The target was BetI, a helix-turn-helix transcriptional regulator from Paraburkholderia xenovorans. Its site was a largely helical surface where acidic side chains lay among hydrophobic patches, and the binder was a nanobody. Every structure and binding outcome described here was computed rather than measured.

Target sequence: MPKLGMREIRRAQLIDATLLTIDQTGLAGTTLASVAQRASISTGIVSHYFGDKDGLLEATMRHVLRDLWQATSRRRRAARADPRSKLRAVVAANFDAEQTSGPVMKTWLAFWSESMHKPQLRRLQHVNTRRLYSNLCADFSKALPRAAARRAASGLAALIDGLWLRGALSGEPFDTKAALRTANDYIDLVLASRE

Starting nanobody: QLQLVESGGGLVQAGGSMRLSCAASRNILGYITGWHRQAPGKQRELVAKIEYDKINYADSVKGRFTISRDNTKNTVYLQMNSLKVEDTAVYYCAAWKSYPKIRYWGQGTQVTVSS

Predicted complex (target, then binder):
């Protein structure tokens, strides 16, 4: 019987190899050949699945974003129904271990830099930014007037990105507890202003 | 967070068979997945693992145990045949990556092989 899911297995293997290669050598040092070598897969197979280095980076970022969006959805569904609990779930997903690992953080930084110059990556970043904002705004709108909810959502989105970026650039292991405390304190302050 | 839930453990007679299942809360394809066991008074040991399309077994279970994965159900199985009293242990499902170091465990399921 033919093996079902072999294409999916190879794709996952190559994405993981790409994350580790970027972690080791940066994006500039990453080639289809170096990824192929790490995965023990021919360069021709890598080219077949992804085309070129830009396609490989795009596929890798789509995987990272899918994990983030799925984790966000799961955490929000599992949280209590009140806005504070839903907002805290979104924050927690953005600081999951998978999102704050060295390979993923370096890949995010490479992606952000490339997205400034490459339309397909720019579109993907815009989708990511809109999805974060929409989730936060939906939850803030349950407790705040529309204009205040929009400002709060924009503020929290910026705070999440800033905490993540500063942690990623610190040269130290990411301090998830401190990041969660800071973002959750912001949520508490904003929601309390409605009393 | 990845949640793992084992099922299928229990009491079985020596020479018998048993199948363990481990359901994951989401896609596990990018993780090394498998089974560990811990007998009373012993260290937890790897029994079988799947890394992409590569499968490995502990020497003590080769030829008797078979690990498999259904990617559409996010489920990992351990078929245990020709069971021995020495196979008595708590069996844990695990999913992990070597880098970054990420590891998730199930709660474990007791397998007891009686003579």
């Amino acid at each position: 019987m033919p093996k079902l899911g072999m294409r999916e297995i190879r794709r996952a293997q190559l994405i993981d190899a790409t994350l580790l290669t970027i972690d080791q050598t940066g994006l500039a040092g990453t080639t289809l050949a170096s990824v192929a070598q790490r995965a023990s897969i021919s360069t021709g197979i890598v080219s077949h699945y992804f085309g070129d280095k830009d396609g490989l980076l795009e596929a890798t970022m789509r995987h990272v974003l899918r994990d983030l969006w799925q984790a966000t959805s799961r955490r929000r569904r599992a949280a209590r129904a009140d806005p504070r609990s839903k907002l805290r779930a979104v924050v927690a997903a953005n600081f999951d271990a998978e999102q704050t690992s060295g390979p993923v953080m370096k890949t995010w930084l490479a992606f952000w830099s490339e997205s400034m110059h490459k339309p397909q990556l720019r579109r993907l970043q815009h989708v990511n930014t809109r999805r974060l904002y929409s989730n936060l705004c939906a939850d803030f709108s349950k407790a705040l007037p529309r204009a205040a909810a929009r400002r709060a959502a924009s503020g929290l989105a910026a705070l999440i990105d800033g905490l993540w970026l500063r942690g990623a650039l610190s040269g130290e292991p990411f301090d998830t507890k401190a990041a969660l405390r800071t973002a959750n304190d912001y949520i508490d302050l904003v929601l309390a202003s409605r009393e | 967070q990845l949640q793992l839930v084992e099922s299928g453990g229990g009491l079985v007679q020596a020479g018998g068979s048993m199948r363990l299942s481990c359901a994951a809360s989401r896609n596990i394809l990018g993780y090394i997945t498998g089974w560990h066991r811990q007998a009373p008074g012993k260290q937890r040991e790897l029994v079988a693992k799947i890394e992409y399309d590569k499968i490995n077994y502990a020497d003590s279970v080769k030829g008797r145990f078979t690990i498999s994965r259904d990617n559409t159900k996010n489920t990992v199985y351990l078929q245990m045949n020709s069971l021995k009293v020495e196979d008595t242990a708590v069996y844990y499902c695990a999913a992990w990556k070597s880098y970054p170091k990420i590891r998730y465990w199930g709660q474990g399921t007791q397998v007891t092989v009686s003579s």

Residues are numbered sequentially along each chain, not by an antibody scheme. In the starting model, CDR1 reached target E8, I9, A12, R74 and E98, CDR2 met Q13 and D16, and CDR3 covered L20, D23, E98, S101 and P103. Each variant was made from, and compared with, the best design so far, called the parent sequence.

The mutation I102->V in CDR3 left predicted binding about unchanged. Isoleucine had rested against target E98. The variant could not be placed reliably, so the contacts of the shorter valine were unknown, and it was not kept.

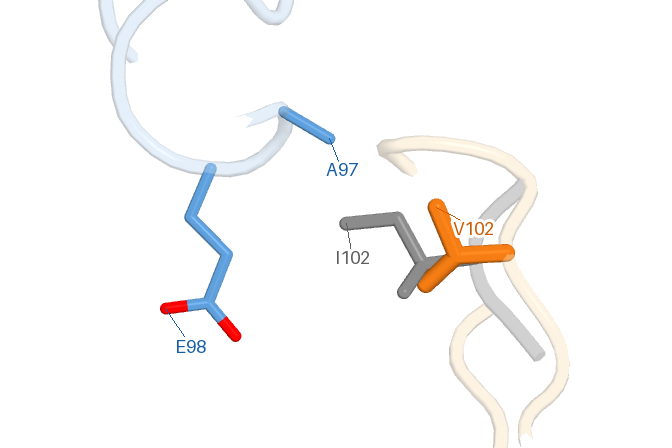
I102->V near target A97 and E98, with the old side chain gray, the new one orange and target residues blue. The close-ups each come from a single predicted structure, whose polar contacts are dashed; the text counts only contacts that most of the models share.

L29->W in CDR1 gave a predicted loss. Leucine had lain against target E8, I9 and A12. The bulky indole may have fitted poorly on this helix, but the modelled arrangement was too uncertain to tell.

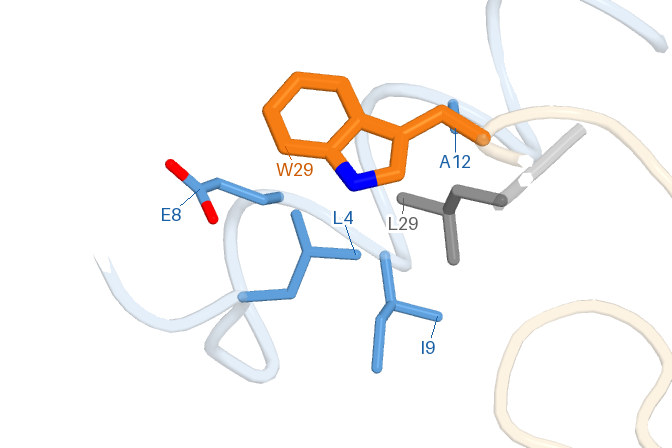
L29->W beside target L4, E8, I9 and A12.

With L29->T + Y31->N, predicted binding stayed about level, and the parent sequence was retained. Threonine still touched target E8 and I9 but not A12, while asparagine lost the tyrosine's hydrogen bond to target E98. The nanobody shifted and its K97 gained a salt bridge to target D67, perhaps offsetting those losses.

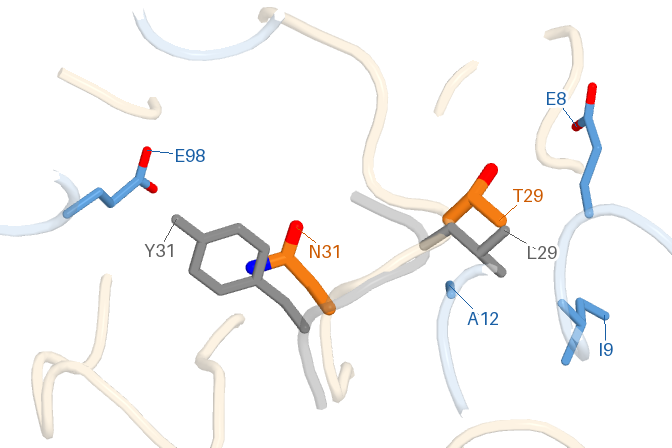
L29->T + Y31->N with target E8, I9, A12 and E98.

P100->F in CDR3 produced a large predicted gain and entered the parent sequence. Proline had touched target S101 and P103, whereas phenylalanine lay against A97, E98 and S101. The nanobody shifted, bringing its Y99 onto target D16 and L19 and pairing its K97 with target D67. Losses included the salt bridge from binder R26 to target E98 and the hydrogen bond from binder Y99 to target D23. Both the broad ring and the repositioned loop may have contributed.

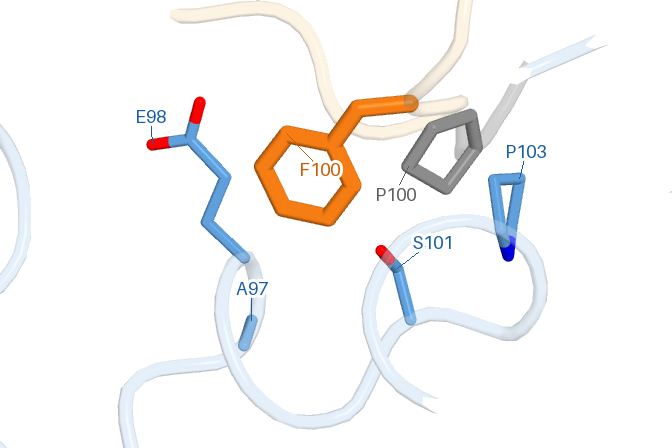
P100->F among target A97, E98, S101 and P103.

L29->I + N56->T slightly improved predicted binding, and both mutations were carried forward. Leucine had by then touched only target I9, and isoleucine reached E8 as well. Binder Y99 also gained a hydrogen bond to target H63. Position 56 in CDR2 made no lasting contact before or after, but neither mutation was tried alone, so the credit could not be assigned.

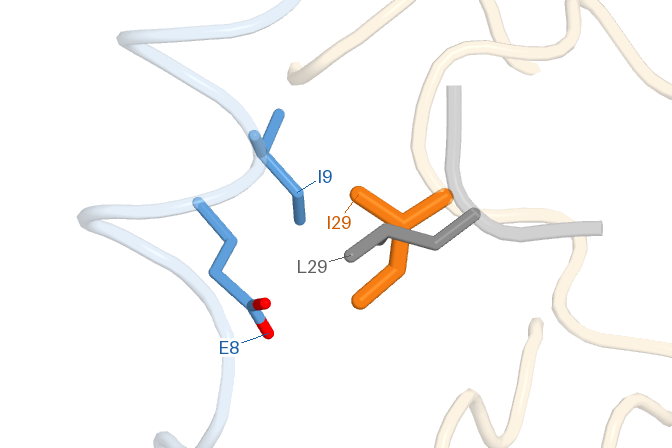
L29->I beside target E8 and I9.

The modelled interaction got weaker with S98->F + Y99->W in CDR3. Phenylalanine settled on target L20, which serine had only grazed. Tryptophan kept most of the tyrosine's packing but exchanged hydrogen bonds to target H63 and E98 for one to D16. Binder K97 also lost its salt bridge to target D67. New CDR1 contacts with target E98 apparently did not compensate, and either mutation could have been responsible.

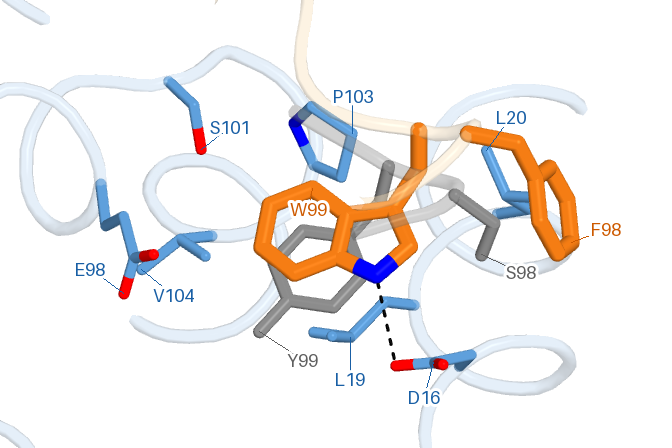
S98->F + Y99->W with target D16, L19, L20, E98 and P103.

K97->R in CDR3 was predicted to improve binding and joined the parent sequence. Lysine had formed a salt bridge with target D67, whereas arginine formed one with D16. Since the charge was the same, the gain probably reflected geometry: arginine reaches farther, and its flat guanidinium group pairs well with a carboxylate.

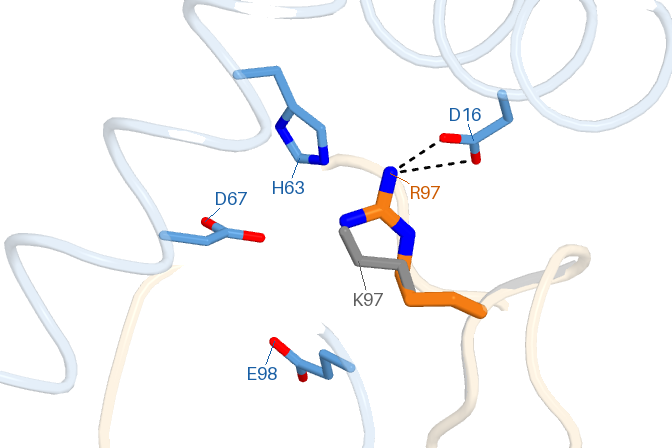
K97->R among target D16, H63, D67 and E98.

Y99->L caused a large predicted loss. Tyrosine had lain against target D16, L19, L20, P103 and V104 while hydrogen bonding to H63. Leucine reached neither V104 nor H63, and binder Y52 lost its packing against target D16. Despite new contacts elsewhere, hydrophobicity alone seemed a poor substitute for a long ring with a polar tip.

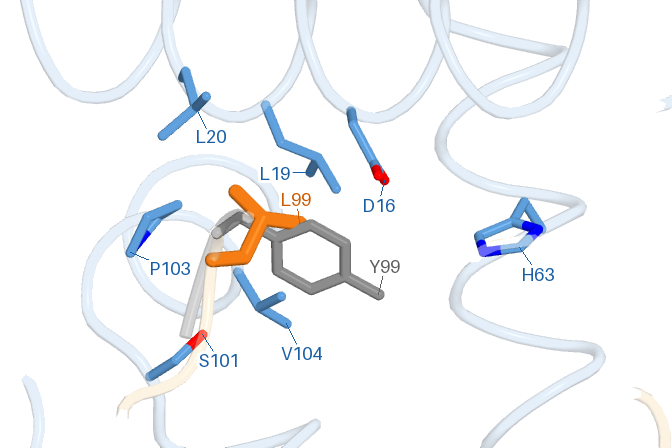
Y99->L with target D16, L19, L20, H63, P103 and V104.

Y99->I reduced predicted binding. The branched side chain retained target D16, L19 and L20 but gave up P103, V104 and the hydrogen bond to H63. Binder R97 picked up target H63 and D67, which apparently could not make up for the missing tyrosine.

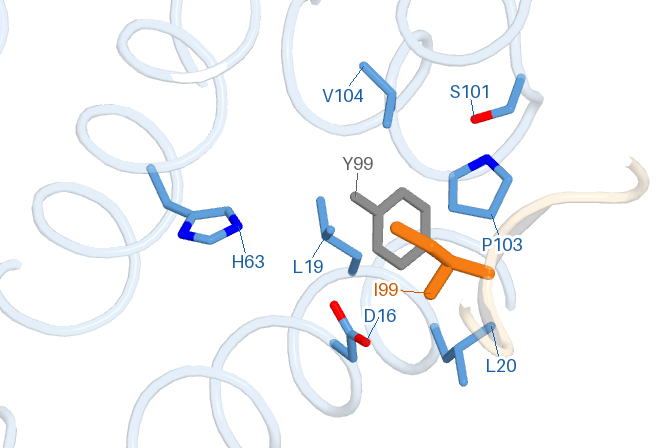
Y99->I with target D16, L19, L20, H63, P103 and V104.

With I29->R + R97->T, the modelled interaction became much weaker. Isoleucine had covered target E8 and I9, and arginine had paired with target D16. Threonine cannot form that salt bridge, a plausible cost, but no dependable structure emerged and the two effects could not be separated.

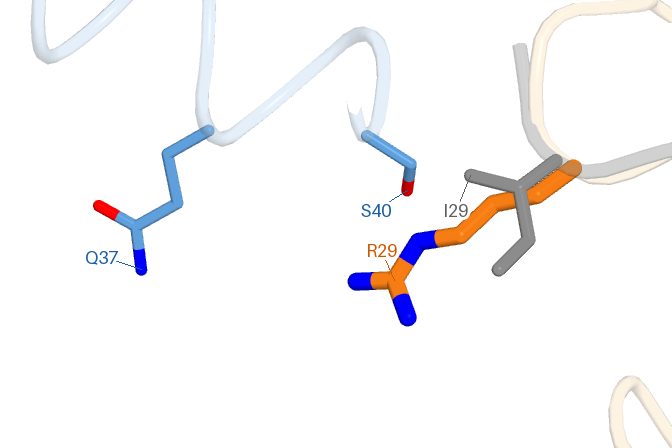
I29->R near target Q37 and S40, with the old binder laid onto the new pose.

Y52->F + R97->K was predicted to impair binding. In CDR2, phenylalanine added contacts with target I9 and A12 but, lacking the hydroxyl, lost the hydrogen bond to D16. Lysine paired with target D67 and E98 instead of D16, and binder Y99 lost its bond to target H63. Although binder S98 gained a hydrogen bond to target D16, removing two polar partners from that aspartate probably mattered, consistent with the earlier preference for arginine.

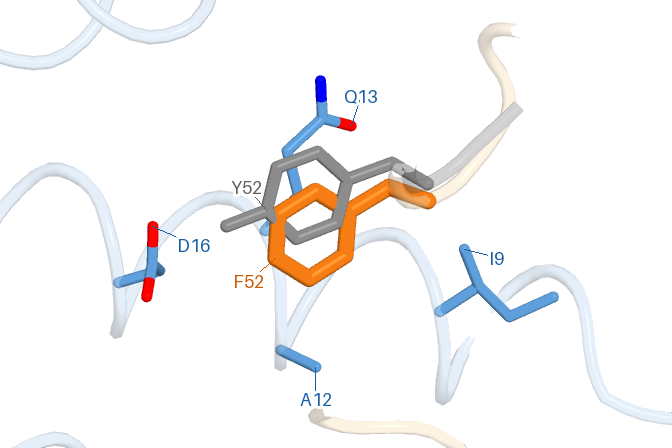
Y52->F beside target I9, A12, Q13 and D16.

F100->K made little difference to predicted binding, so phenylalanine stayed. Lysine preserved the contact with target E98, lost S101 and added a salt bridge to D67. In this acidic neighbourhood, a charge pair could apparently stand in for aromatic packing.

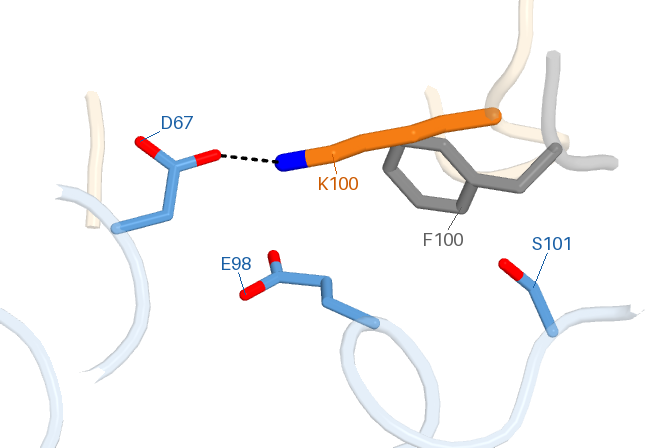
F100->K among target D67, E98 and S101.

After R26->Y in CDR1, predicted binding was essentially unchanged, and the variant was set aside. Arginine had lain against target R74, placing two positive charges together. Tyrosine kept the contact without the charge, suggesting that the repulsion had cost little.

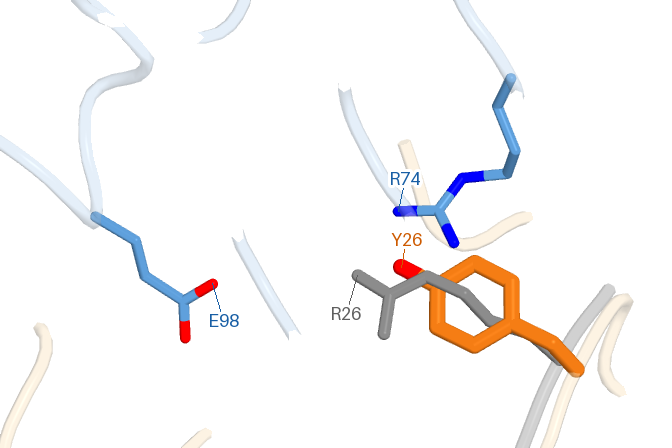
R26->Y near target R74 and E98.

G30->Y + Y99->L sharply reduced predicted binding. Where glycine in CDR1 had hardly met the target, tyrosine contacted A12 and I15 and hydrogen bonded to H63. Leucine at binder position 99, however, lost target D16, V104 and H63. Y99->L alone had already given a large predicted loss, and the added tyrosine did not rescue it.

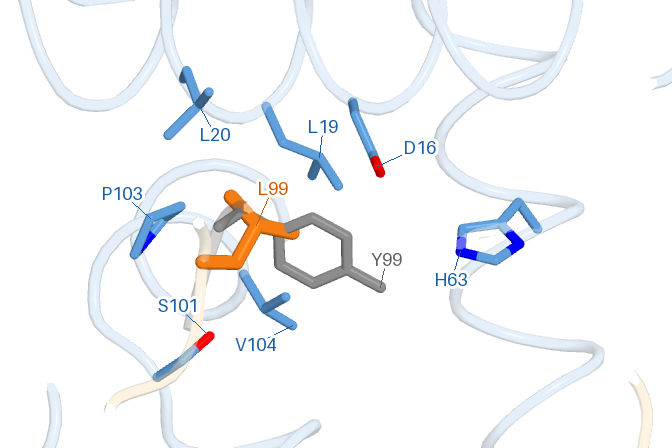
Y99->L, from the paired variant, with target D16, L19, L20, H63, P103 and V104.

Y52->G + F100->V led to a predicted loss. Glycine only brushed target I9 and Q13, giving up the tyrosine's packing and its hydrogen bond to D16. Valine kept target E98 and traded S101 for A97. Both mutations removed a ring from the interface, and either could have contributed.

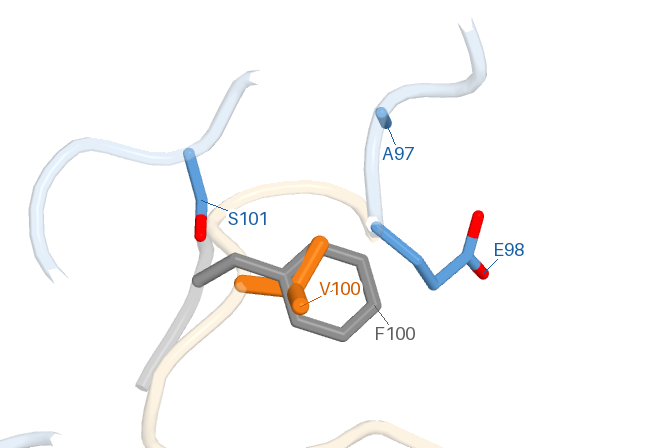
F100->V beside target A97, E98 and S101.

R26->D left the modelled interaction about as strong as before and was not adopted. Aspartate turned the like-charge contact with target R74 into a salt bridge. The contacts did not explain why this brought no gain, though charge pairs exposed to water often contribute little.

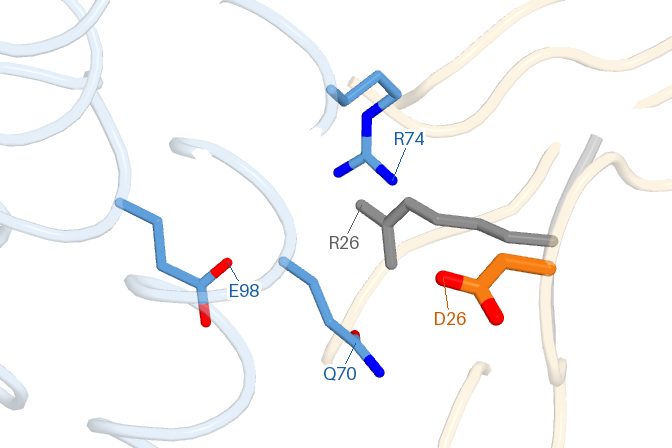
R26->D near target Q70, R74 and E98.

Y31->H gave neither a clear predicted gain nor a loss, and tyrosine was retained. Its hydrogen bond to target E98 disappeared, and histidine found no stable partner. As the earlier variant containing Y31->N had suggested, this bond seemed dispensable.

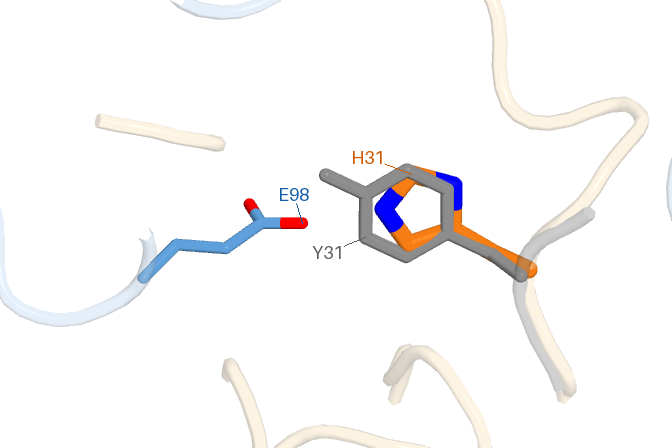
Y31->H near target E98.

Y99->S was predicted to impair binding severely. Serine hydrogen bonded to target D16 and still touched L19, but lost L20, P103, V104 and H63. A hydroxyl without the ring was apparently too short to span this patch.

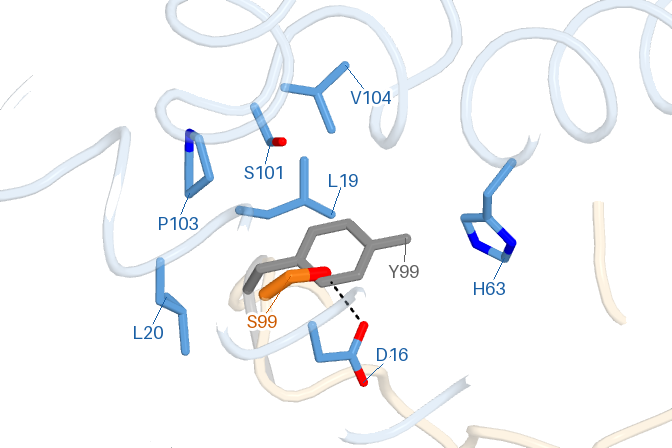
Y99->S with target D16, L19, L20, H63, P103 and V104.

G30->S weakened the modelled interaction. Like glycine, serine only skimmed target A12 and D16, and it also approached H63. Binder Y99 lost its hydrogen bond to that histidine, while binder R97 gained bonds to target H63 and D67. Even a small side chain here may have disturbed the neighbouring polar contacts.

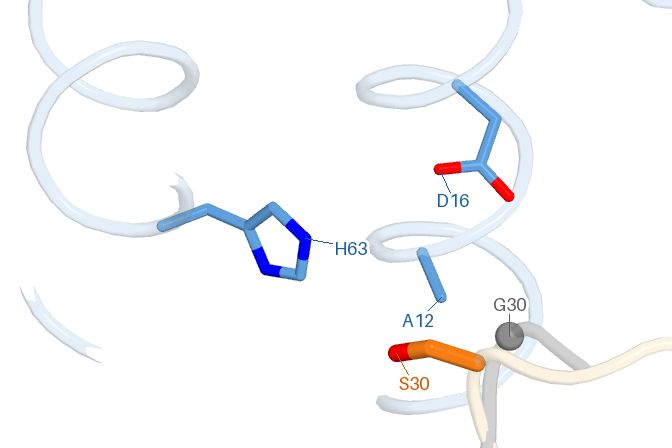
G30->S beside target A12, D16 and H63.

The best design overall carried L29->I + N56->T + K97->R + P100->F. Its predicted binding was greatly improved over the start, and its interface was modelled with moderate confidence.

Final nanobody: QLQLVESGGGLVQAGGSMRLSCAASRNIIGYITGWHRQAPGKQRELVAKIEYDKITYADSVKGRFTISRDNTKNTVYLQMNSLKVEDTAVYYCAAWRSYFKIRYWGQGTQVTVSS

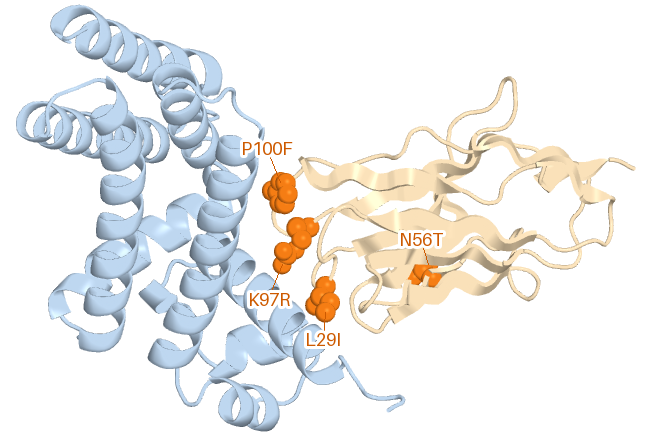
The final complex, with the target pale blue, the binder pale orange and side chains that differ from the start as orange spheres.

Against this target, the predictions favored an interface carried by CDR3. Binder position 99 did best as tyrosine, spanning target L19, L20, P103 and V104 while bonding to H63. Position 97 preferred arginine paired with target D16, and position 100 did well with phenylalanine or lysine against target E98. Binder Y52 supplied another hydrogen bond to target D16, and a medium-sized aliphatic residue at position 29 suited target E8 and I9, although support for both came mostly from paired mutations. Binder positions 26 and 31 tolerated change. The predictions argued against smaller side chains at 99, a return to proline at 100, tryptophan at 29, serine in place of glycine at 30, and stripping target D16 of its arginine and tyrosine partners.